Biochemist: The target is flavin reductase from an Acidobacteriota bacterium.

Target sequence: MDEDARRKVLRQVPYGMYVMTAIEEGAPAASTLTWLSQCSFHPPLVMIGIQTNSLMHAAVEKSGAVAVNFLAADQKEIAERFFKPPKVEDRKLHGLSFEPGPVTGAPLLVDLPAWLETRVVEKVKRGDHEVFVCEVAPFRLRAAPPRRDAVELRRLI

Starting minibinder: SDEDEDGLYTPEQMVLLLKKYLVREFRKAKAAGDDAKIEQIIRDAKDNFDGDPEVVDEAAEEALAAI

Modelled complex:
């Protein structure tokens, strides 16, 4: 197999961009997330690929929970803040207000248009990313939806 | 998949976003005389970008060439 050709083909896969958040022993973990897809309607499941040697992986593995925070189309610059280690100042995470999720405790970035709380129900560890299959907790929409794709969150439940 | 599809990104578009960020951070580090921070910035980006880490490596190489 030509590894360079395989990589070039795989690099054509498009992804959404999200910020995922988790909590371990009172410390928030946060990173950008691209490897997310829905994989079931009933129950509502998403699958999330997380690097096995990351602080996010450790937090999700230990807590069994992760939140997915959605960005509006004009909020790409917010994702840049999350290329750095999580910084909590004045009860804000990278300058964004957050609250503990009522179902999971995972931090919700309440200034963003939408979020999902999830609980890990299955894991597959075969490579450099572990795939977490996550059940979406009871959902509420708190703000105007950013896009139709993001607004369709009720279909995941 | 191109920029007309709001909310979707290819790995090439991720390289561009990361490069823009890294150029800015590398220039700050150089202006402060803190060249050792460049390696920390790259490591932090790889730790906090949950996807293909080679995307970060490519963006860093391009960012270093741009400064």
């Amino acid at each position: 197999m030509d590894e360079d050709a395989r990589r070039k083909v795989l690099r054509q896969v498009p992804y959404g961009m999200y910020v995922m958040t988790a909590i371990e022993e009172g410390a928030p973990a946060a990173s950008t997330l691209t490897w997310l897809s829905q994989c079931s309607f009933h129950p509502p499941l998403v699958m999330i690929g997380i690097q096995t040697n990351s602080l996010m992986h450790a937090a999700v593995e230990k807590s069994g929970a992760v939140a997915v925070n959605f960005l509006a189309a004009d909020q790409k610059e917010i994702a840049e803040r999350f290329f750095k280690p999580p910084k909590v100042e004045d009860r804000k995470l990278h300058g964004l207000s957050f609250e503990p999720g009522p179902v999971t405790g995972a931090p919700l970035l309440v200034d963003l248009p939408a979020w999902l709380e999830t609980r890990v129900v299955e894991k597959v560890k075969r490579g450099d990313h572990e795939v977490f299959v996550c059940e979406v907790a009871p959902f509420r929409l708190r703000a105007a939806p950013p896009r139709r794709d993001a607004v369709e969150l009720r279909r995941l439940i | 998949s191109d920029e007309d599809e709001d909310g979707l990104y290819t790995p090439e578009q991720m390289v561009l976003l990361l490069k823009k960020y890294l150029v800015r951070e590398f220039r700050k580090a150089k202006a402060a005389g803190d060249d050792a921070k460049i390696e920390q910035i790259i490591r932090d980006a790889k730790d906090n970008f949950d996807g293909d880490p080679e995307v970060v490596d490519e963006a860093a190489e391009e960012a270093l060439a741009a400064i």

Structural biologist: Every structure and binding outcome here is a prediction, with no measured affinity behind it.

Biochemist: True or false: changing the binder's phenylalanine 49 to threonine and glycine 51 to tyrosine gives a mutant predicted to outperform the starting design.

Structural biologist: False, the two are predicted to roughly tie. In this binder loop, Phe49 and Gly51 make backbone hydrogen bonds to the target's Gln51 and His129, respectively. Their replacements rest against the target's Phe83 instead. Binder Glu25 gains a salt bridge to target Lys84, but binder Leu18 leaves Phe83, and binder Asp50 loses its contacts with target Met20 and Gln51. The gains and losses may cancel. The starting design remains the parent sequence.

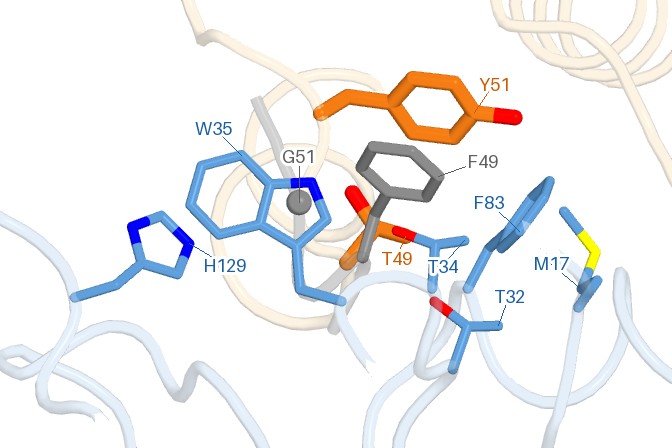
Phenylalanine 49 to threonine and glycine 51 to tyrosine, with old side chains gray, new ones orange and target residues, including Thr32, Phe83 and His129, blue. Only one of the repeated predictions is pictured each time, with dashes for its possible hydrogen bonds; only those that persist from model to model count as bonds in the text.

Biochemist: Is predicted binding better after leucine 8 to phenylalanine and leucine 18 to tryptophan, or not?

Structural biologist: No, it's predicted to be worse. In the parent sequence, Leu8 sits in a loop that grazes the target's Pro14, Tyr15 and Gly16, while Leu18, in the first helix, lies against target Phe83. The mutant can't be placed reliably on the target, so there are no new contacts to interpret. The larger rings may crowd the interface, but either change could be responsible.

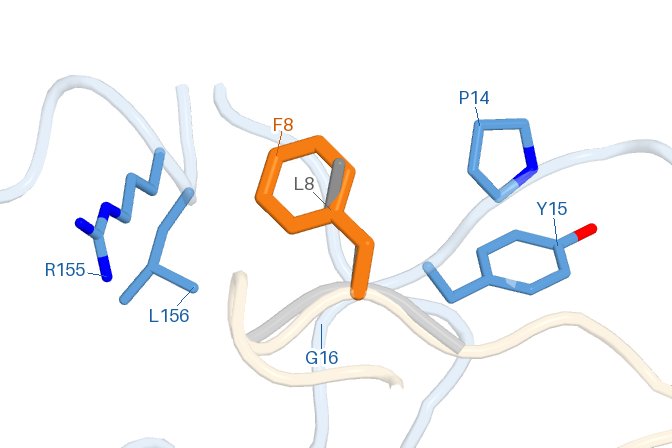
Leucine 8 to phenylalanine, near the target's Pro14, Tyr15 and Gly16.

Biochemist: Is binding impaired by asparagine 48 to aspartate with glutamate 58 to leucine?

Structural biologist: Yes, the prediction is impaired binding. Asn48, ending the binder's second helix, hydrogen-bonds to target Thr32 and nestles against target Phe83 and Lys84. Glu58, in the third helix, forms a salt bridge with target Arg11. The mutant's position is too uncertain to describe. Aspartate brings charge to a closely packed spot and leucine cannot form the salt bridge, so both are plausible costs.

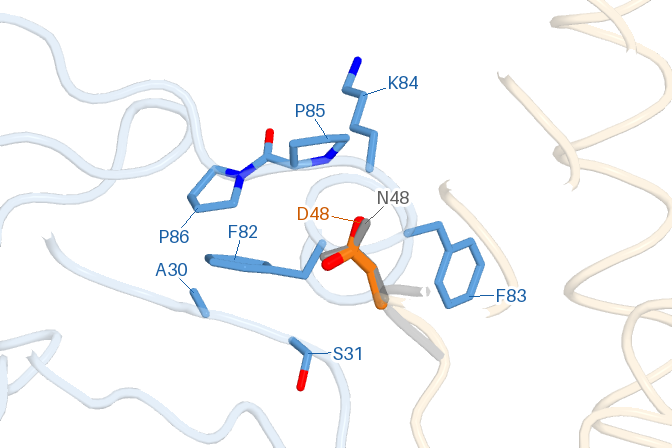
Asparagine 48 to aspartate, with the target's Ser31, Phe83, Lys84 and Pro85.

Biochemist: Say whether valine 55 to glycine hurts or helps binding.

Structural biologist: Neither, in the prediction. Val55, in the third helix, only brushes the target's Arg11, and glycine is similarly marginal beside Arg7 and Arg11. Binder Asp52 picks up a salt bridge to Arg7 without a clear benefit. The valine seems to contribute little, and the parent sequence stays as it is.

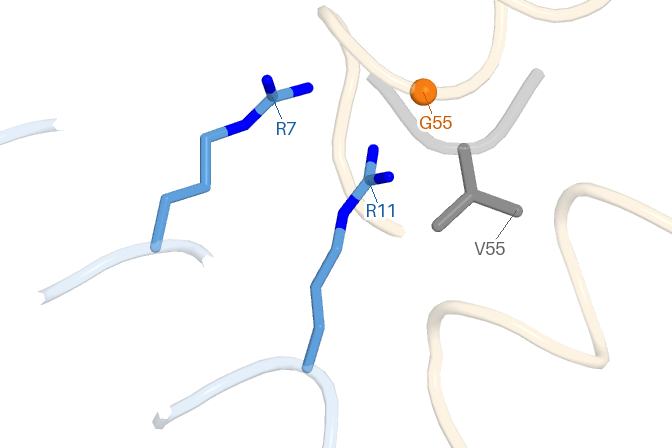
Valine 55 to glycine, beside the target's Arg7 and Arg11.

Biochemist: Suppose leucine 17 goes to isoleucine. What happens to binding?

Structural biologist: Predicted binding increases, and this mutant becomes the parent sequence. Leu17, in the first helix, presses against the target's Met17, Glu80 and Phe83, whereas isoleucine only skims Met17 and Phe83, so local packing doesn't explain the gain. Elsewhere, binder Glu25 pairs with target Lys84, binder Glu58 reaches target Arg7, and binder Asp50 makes a backbone hydrogen bond with target Thr34. Isoleucine branches closer to the backbone, and that shape may let the binder settle differently.

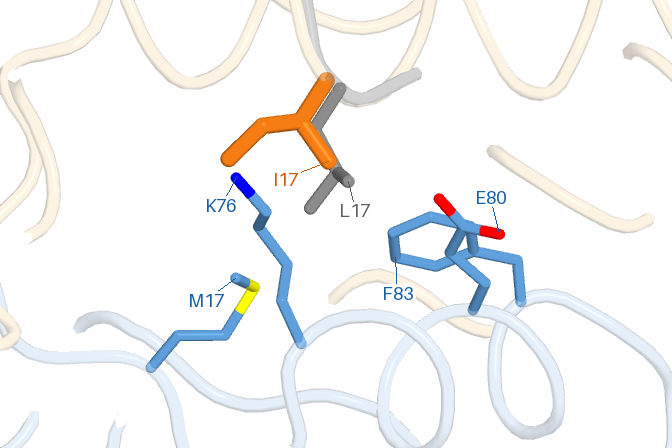
Leucine 17 to isoleucine, with the target's Met17, Lys76, Glu80 and Phe83.

Biochemist: Does the mutant with methionine 14 to leucine and aspartate 52 to proline lose affinity?

Structural biologist: No, it's predicted to gain affinity, and both changes carry forward. In the first helix, Met14 touches the target's Met17 and Thr34, and leucine keeps only Thr34. In the loop before the third helix, Asp52 hardly reaches target Arg11 and Trp35, but proline lies against target Tyr15 and Trp35. Binder Pro11 also meets Tyr15, binder Pro53 meets Trp35, and binder Asp50 bonds to the Trp35 backbone. Proline's nonpolar ring suits aromatic neighbours and may steady the loop, though its effect can't be separated from the leucine's.

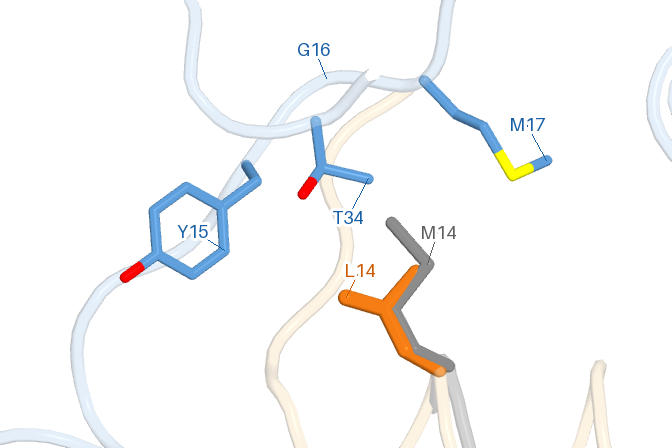
Methionine 14 to leucine, with the target's Tyr15, Met17 and Thr34.

Biochemist: True or false: the glutamate 12 to aspartate mutant would outperform the parent sequence.

Structural biologist: False, the predictions are about level, so the change isn't kept. Glu12, in the first helix, both leans on the target's Arg11 and forms a salt bridge with it. The shorter aspartate keeps just the salt bridge, while binder Pro53 gains contact with target His129. Either acid appears to serve here.

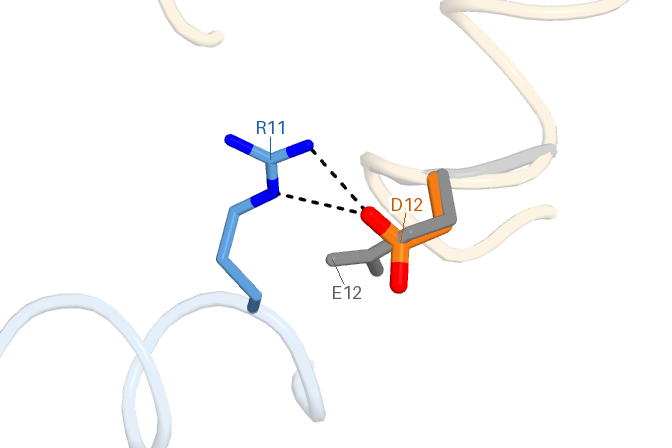
Glutamate 12 to aspartate, next to the target's Arg11.

Biochemist: Is binding better after glutamate 58 to alanine, or not?

Structural biologist: It's not, the prediction is worse. Glu58 forms salt bridges with the target's Arg7 and Arg11, and alanine makes no lasting contact. Binder Glu12 also loses its bridge to Arg11. Binder Lys28 moves away from the like-charged target Lys84, but any relief is evidently too small. This single change suggests that the arginines need an acidic partner here, which fits the earlier decline in the mutant carrying Leu58.

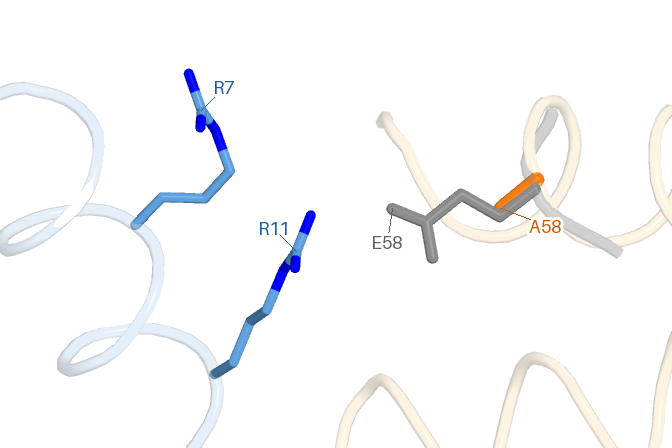
Glutamate 58 to alanine, facing the target's Arg7 and Arg11.

Biochemist: Is binding impaired by glutamate 12 to aspartate together with glutamate 54 to aspartate?

Structural biologist: Not at all, predicted binding is enhanced, and both changes enter the parent sequence. Asp12 again keeps the salt bridge to target Arg11. In the third helix, Glu54 pairs only with Arg11, while Asp54 engages target Arg7 too. Binder Pro53 meets target His129, and binder Lys28 draws away from target Lys84. Since Asp12 alone made no clear difference, the gain probably comes from Asp54, alone or in combination. Its shorter side chain may hold the charge where both arginines can reach it.

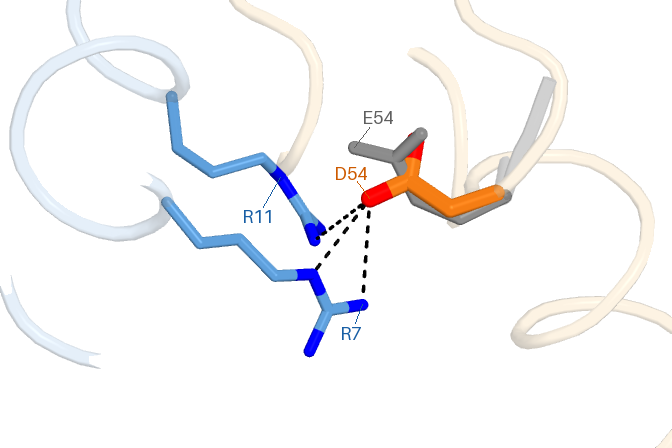
Glutamate 54 to aspartate, with the target's Arg7 and Arg11.

Biochemist: Does glutamate 3 to aspartate hurt or help?

Structural biologist: It's predicted to do neither. Position 3 lies in the binder's N-terminal tail, and neither acid holds a stable contact with the target in this comparison. Shortening an unengaged side chain while keeping its charge probably alters little, and Glu3 stays.

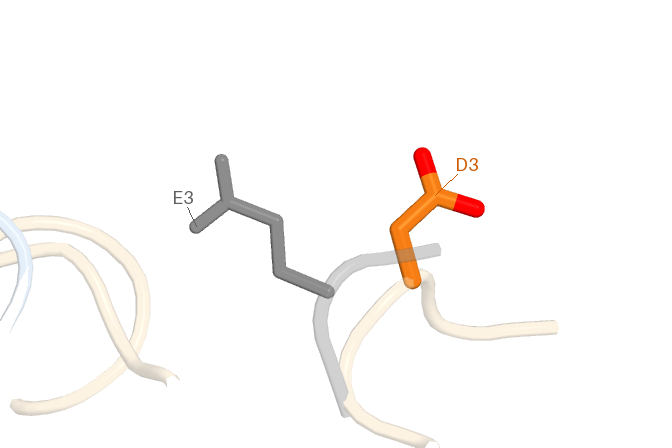
Glutamate 3 to aspartate, with no target residue near enough to draw.

Biochemist: What happens to binding with aspartate 4 to serine and leucine 18 to methionine?

Structural biologist: Binding is predicted to increase, making this the new parent sequence. In the tail, Asp4 has a salt bridge to target Lys76, which serine gives up for a glancing touch on target Ala73. Met18 rests on target Phe83, as Leu18 did, and binder Lys28 returns to the vicinity of target Lys84. These contacts don't explain the gain. Flexible methionine may fit the aromatic ring better, but neither change is tested alone.

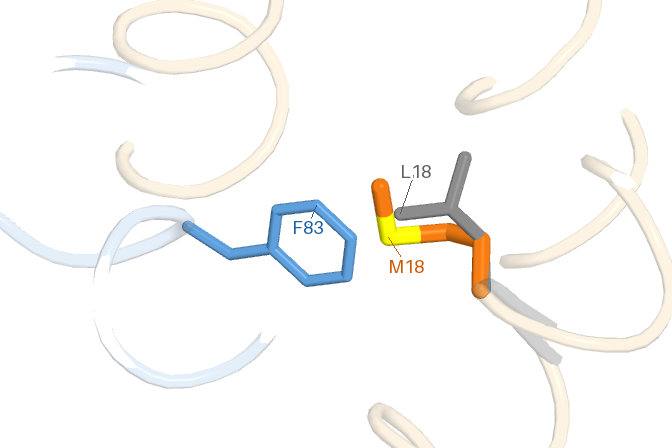
Leucine 18 to methionine, against the target's Phe83.

Biochemist: Does the mutant with lysine 37 to arginine and glutamate 39 to glutamine lose affinity?

Structural biologist: No, predicted affinity is preserved. Both positions are in the second helix and have no persistent contact with the target, before or after. Modest changes away from the interface seem tolerated, and these aren't adopted.

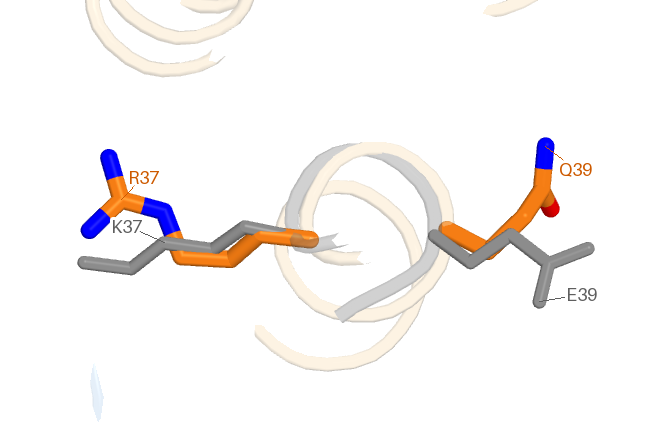
Lysine 37 to arginine and glutamate 39 to glutamine, with no target residue within drawing range.

Biochemist: True or false: methionine 18 to valine with proline 52 to isoleucine would beat the parent sequence.

Structural biologist: False, it's predicted to fall far short. Val18 still touches the target's Phe83. Ile52 keeps proline's contact with target Trp35 but loses Tyr15. Nearby, binder Asp50 loses its backbone bond with Trp35, and binder Asp47 its bond to target Gln51. Binder Lys28 also leaves target Lys84. The loop may depend on proline's shape, although the shorter valine could share the blame.

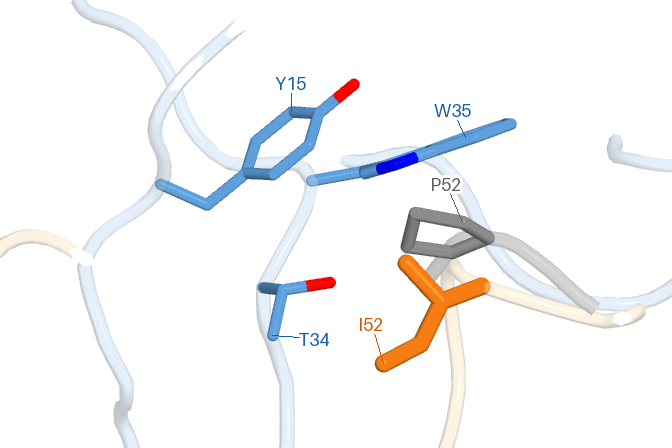
Proline 52 to isoleucine, with the target's Tyr15, Thr34 and Trp35.

Biochemist: Is binding better after tyrosine 21 to leucine?

Structural biologist: No, it's predicted to be much worse. Tyr21, in the first helix, spans the target's Glu80, Phe83 and Lys84, and leucine reaches only the latter two. Binder Arg24 loses its salt bridge to Glu80, binder Asp47 loses its bond to target Gln51, and binder Lys28 shifts away from Lys84. I infer that tyrosine's broad ring and polar tip suit this partly charged surface and help position the neighbouring residues.

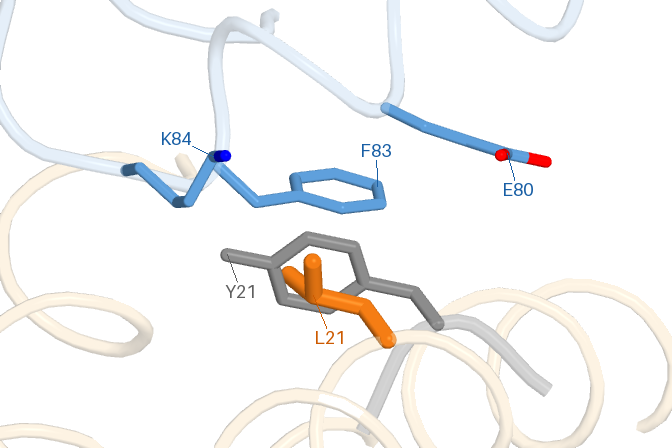
Tyrosine 21 to leucine, with the target's Glu80, Phe83 and Lys84.

Biochemist: Is binding impaired by glutamate 3 to aspartate plus phenylalanine 26 to alanine?

Structural biologist: No, it holds about steady in the prediction, and the parent sequence stands. Glu3 now forms a salt bridge with target Lys76, and aspartate does the same. Position 26, in the first helix, stays clear of the target with either side chain. Binder Lys28 again leaves target Lys84, a shift seen in better and worse mutants alike, so it is a poor guide to the outcome.

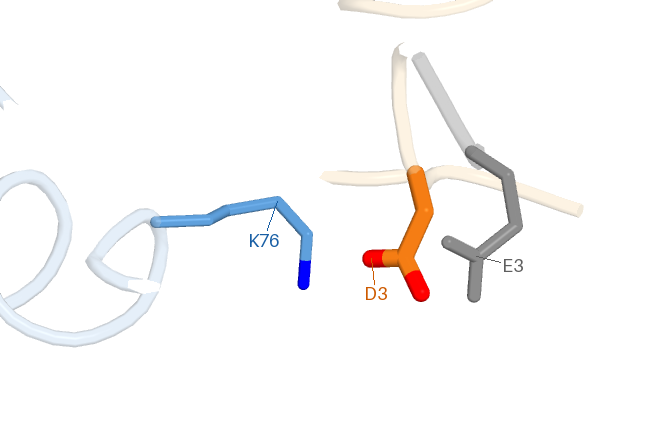
Glutamate 3 to aspartate, beside the target's Lys76.

Biochemist: Say whether proline 52 to lysine hurts or helps.

Structural biologist: It hurts predicted binding. Lysine still lies against the target's Tyr15 and Trp35, but the surroundings shift. Binder Asp47 and Phe49 lose their backbone bonds to target Gln51, and binder Tyr21 slips off target Glu80. New contacts from binder Asp2 to target Lys76, and from binder Asp50 to target Gln51 and Ser54, don't compensate. Proline may be valuable for restraining the backbone as well as touching the aromatics, which would also fit the Ile52 mutant.

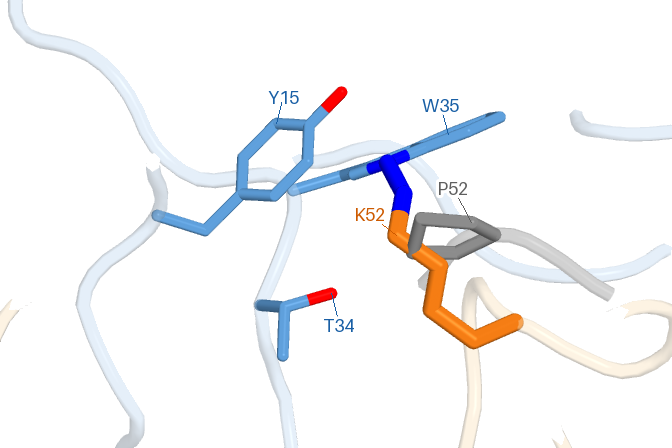
Proline 52 to lysine, with the target's Tyr15, Thr34 and Trp35.

Biochemist: Which design comes out best overall?

Structural biologist: The parent sequence carrying Ser4, Asp12, Leu14, Ile17, Met18, Pro52 and Asp54. It is predicted to bind far better than the starting design, and its interface is modelled with confidence.

Final sequence: SDESEDGLYTPDQLVLIMKKYLVREFRKAKAAGDDAKIEQIIRDAKDNFDGPPDVVDEAAEEALAAI

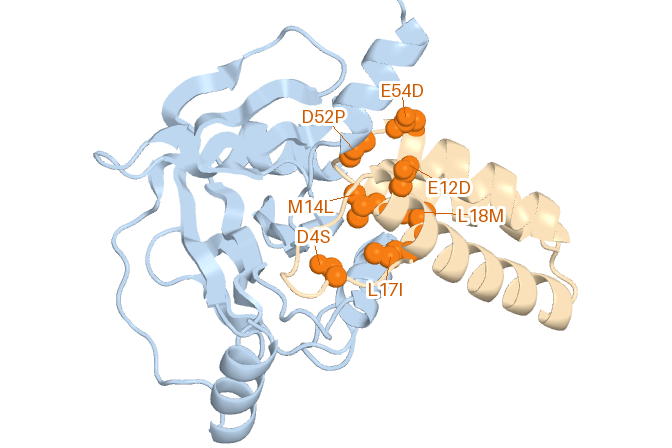
The whole final complex, with the target pale blue, the binder pale orange and side chains that differ from the start as orange spheres.

Biochemist: What does this target want from a binder?

Structural biologist: The predictions favor acids facing the target's Arg7 and Arg11: aspartate at binder position 54, glutamate at 58 and either at 12. Around target Phe83, they favor binder Tyr21 and a nonpolar residue such as methionine at 18, with binder Arg24 and Glu25 pairing with target Glu80 and Lys84. Isoleucine is preferred to leucine at binder position 17, where it ends up against target Lys76.

They also favor binder Pro52 against target Tyr15 and Trp35, and an intact network of backbone hydrogen bonds from binder residues 45 to 50 to target Thr32, Thr34, Trp35, Gln51 and Phe83. Binder Tyr9, bonded to the Tyr15 backbone, is another modelled anchor, though it is never varied.

The clearest things to avoid are trading Tyr21 for leucine, removing the charge at 58 and replacing Pro52. Bulky rings at binder positions 8 and 18, valine at 18 and aspartate at 48 are suspect, but appear only in paired changes. The changes tried at binder positions 3, 26, 37, 39 and 55 make little predicted difference.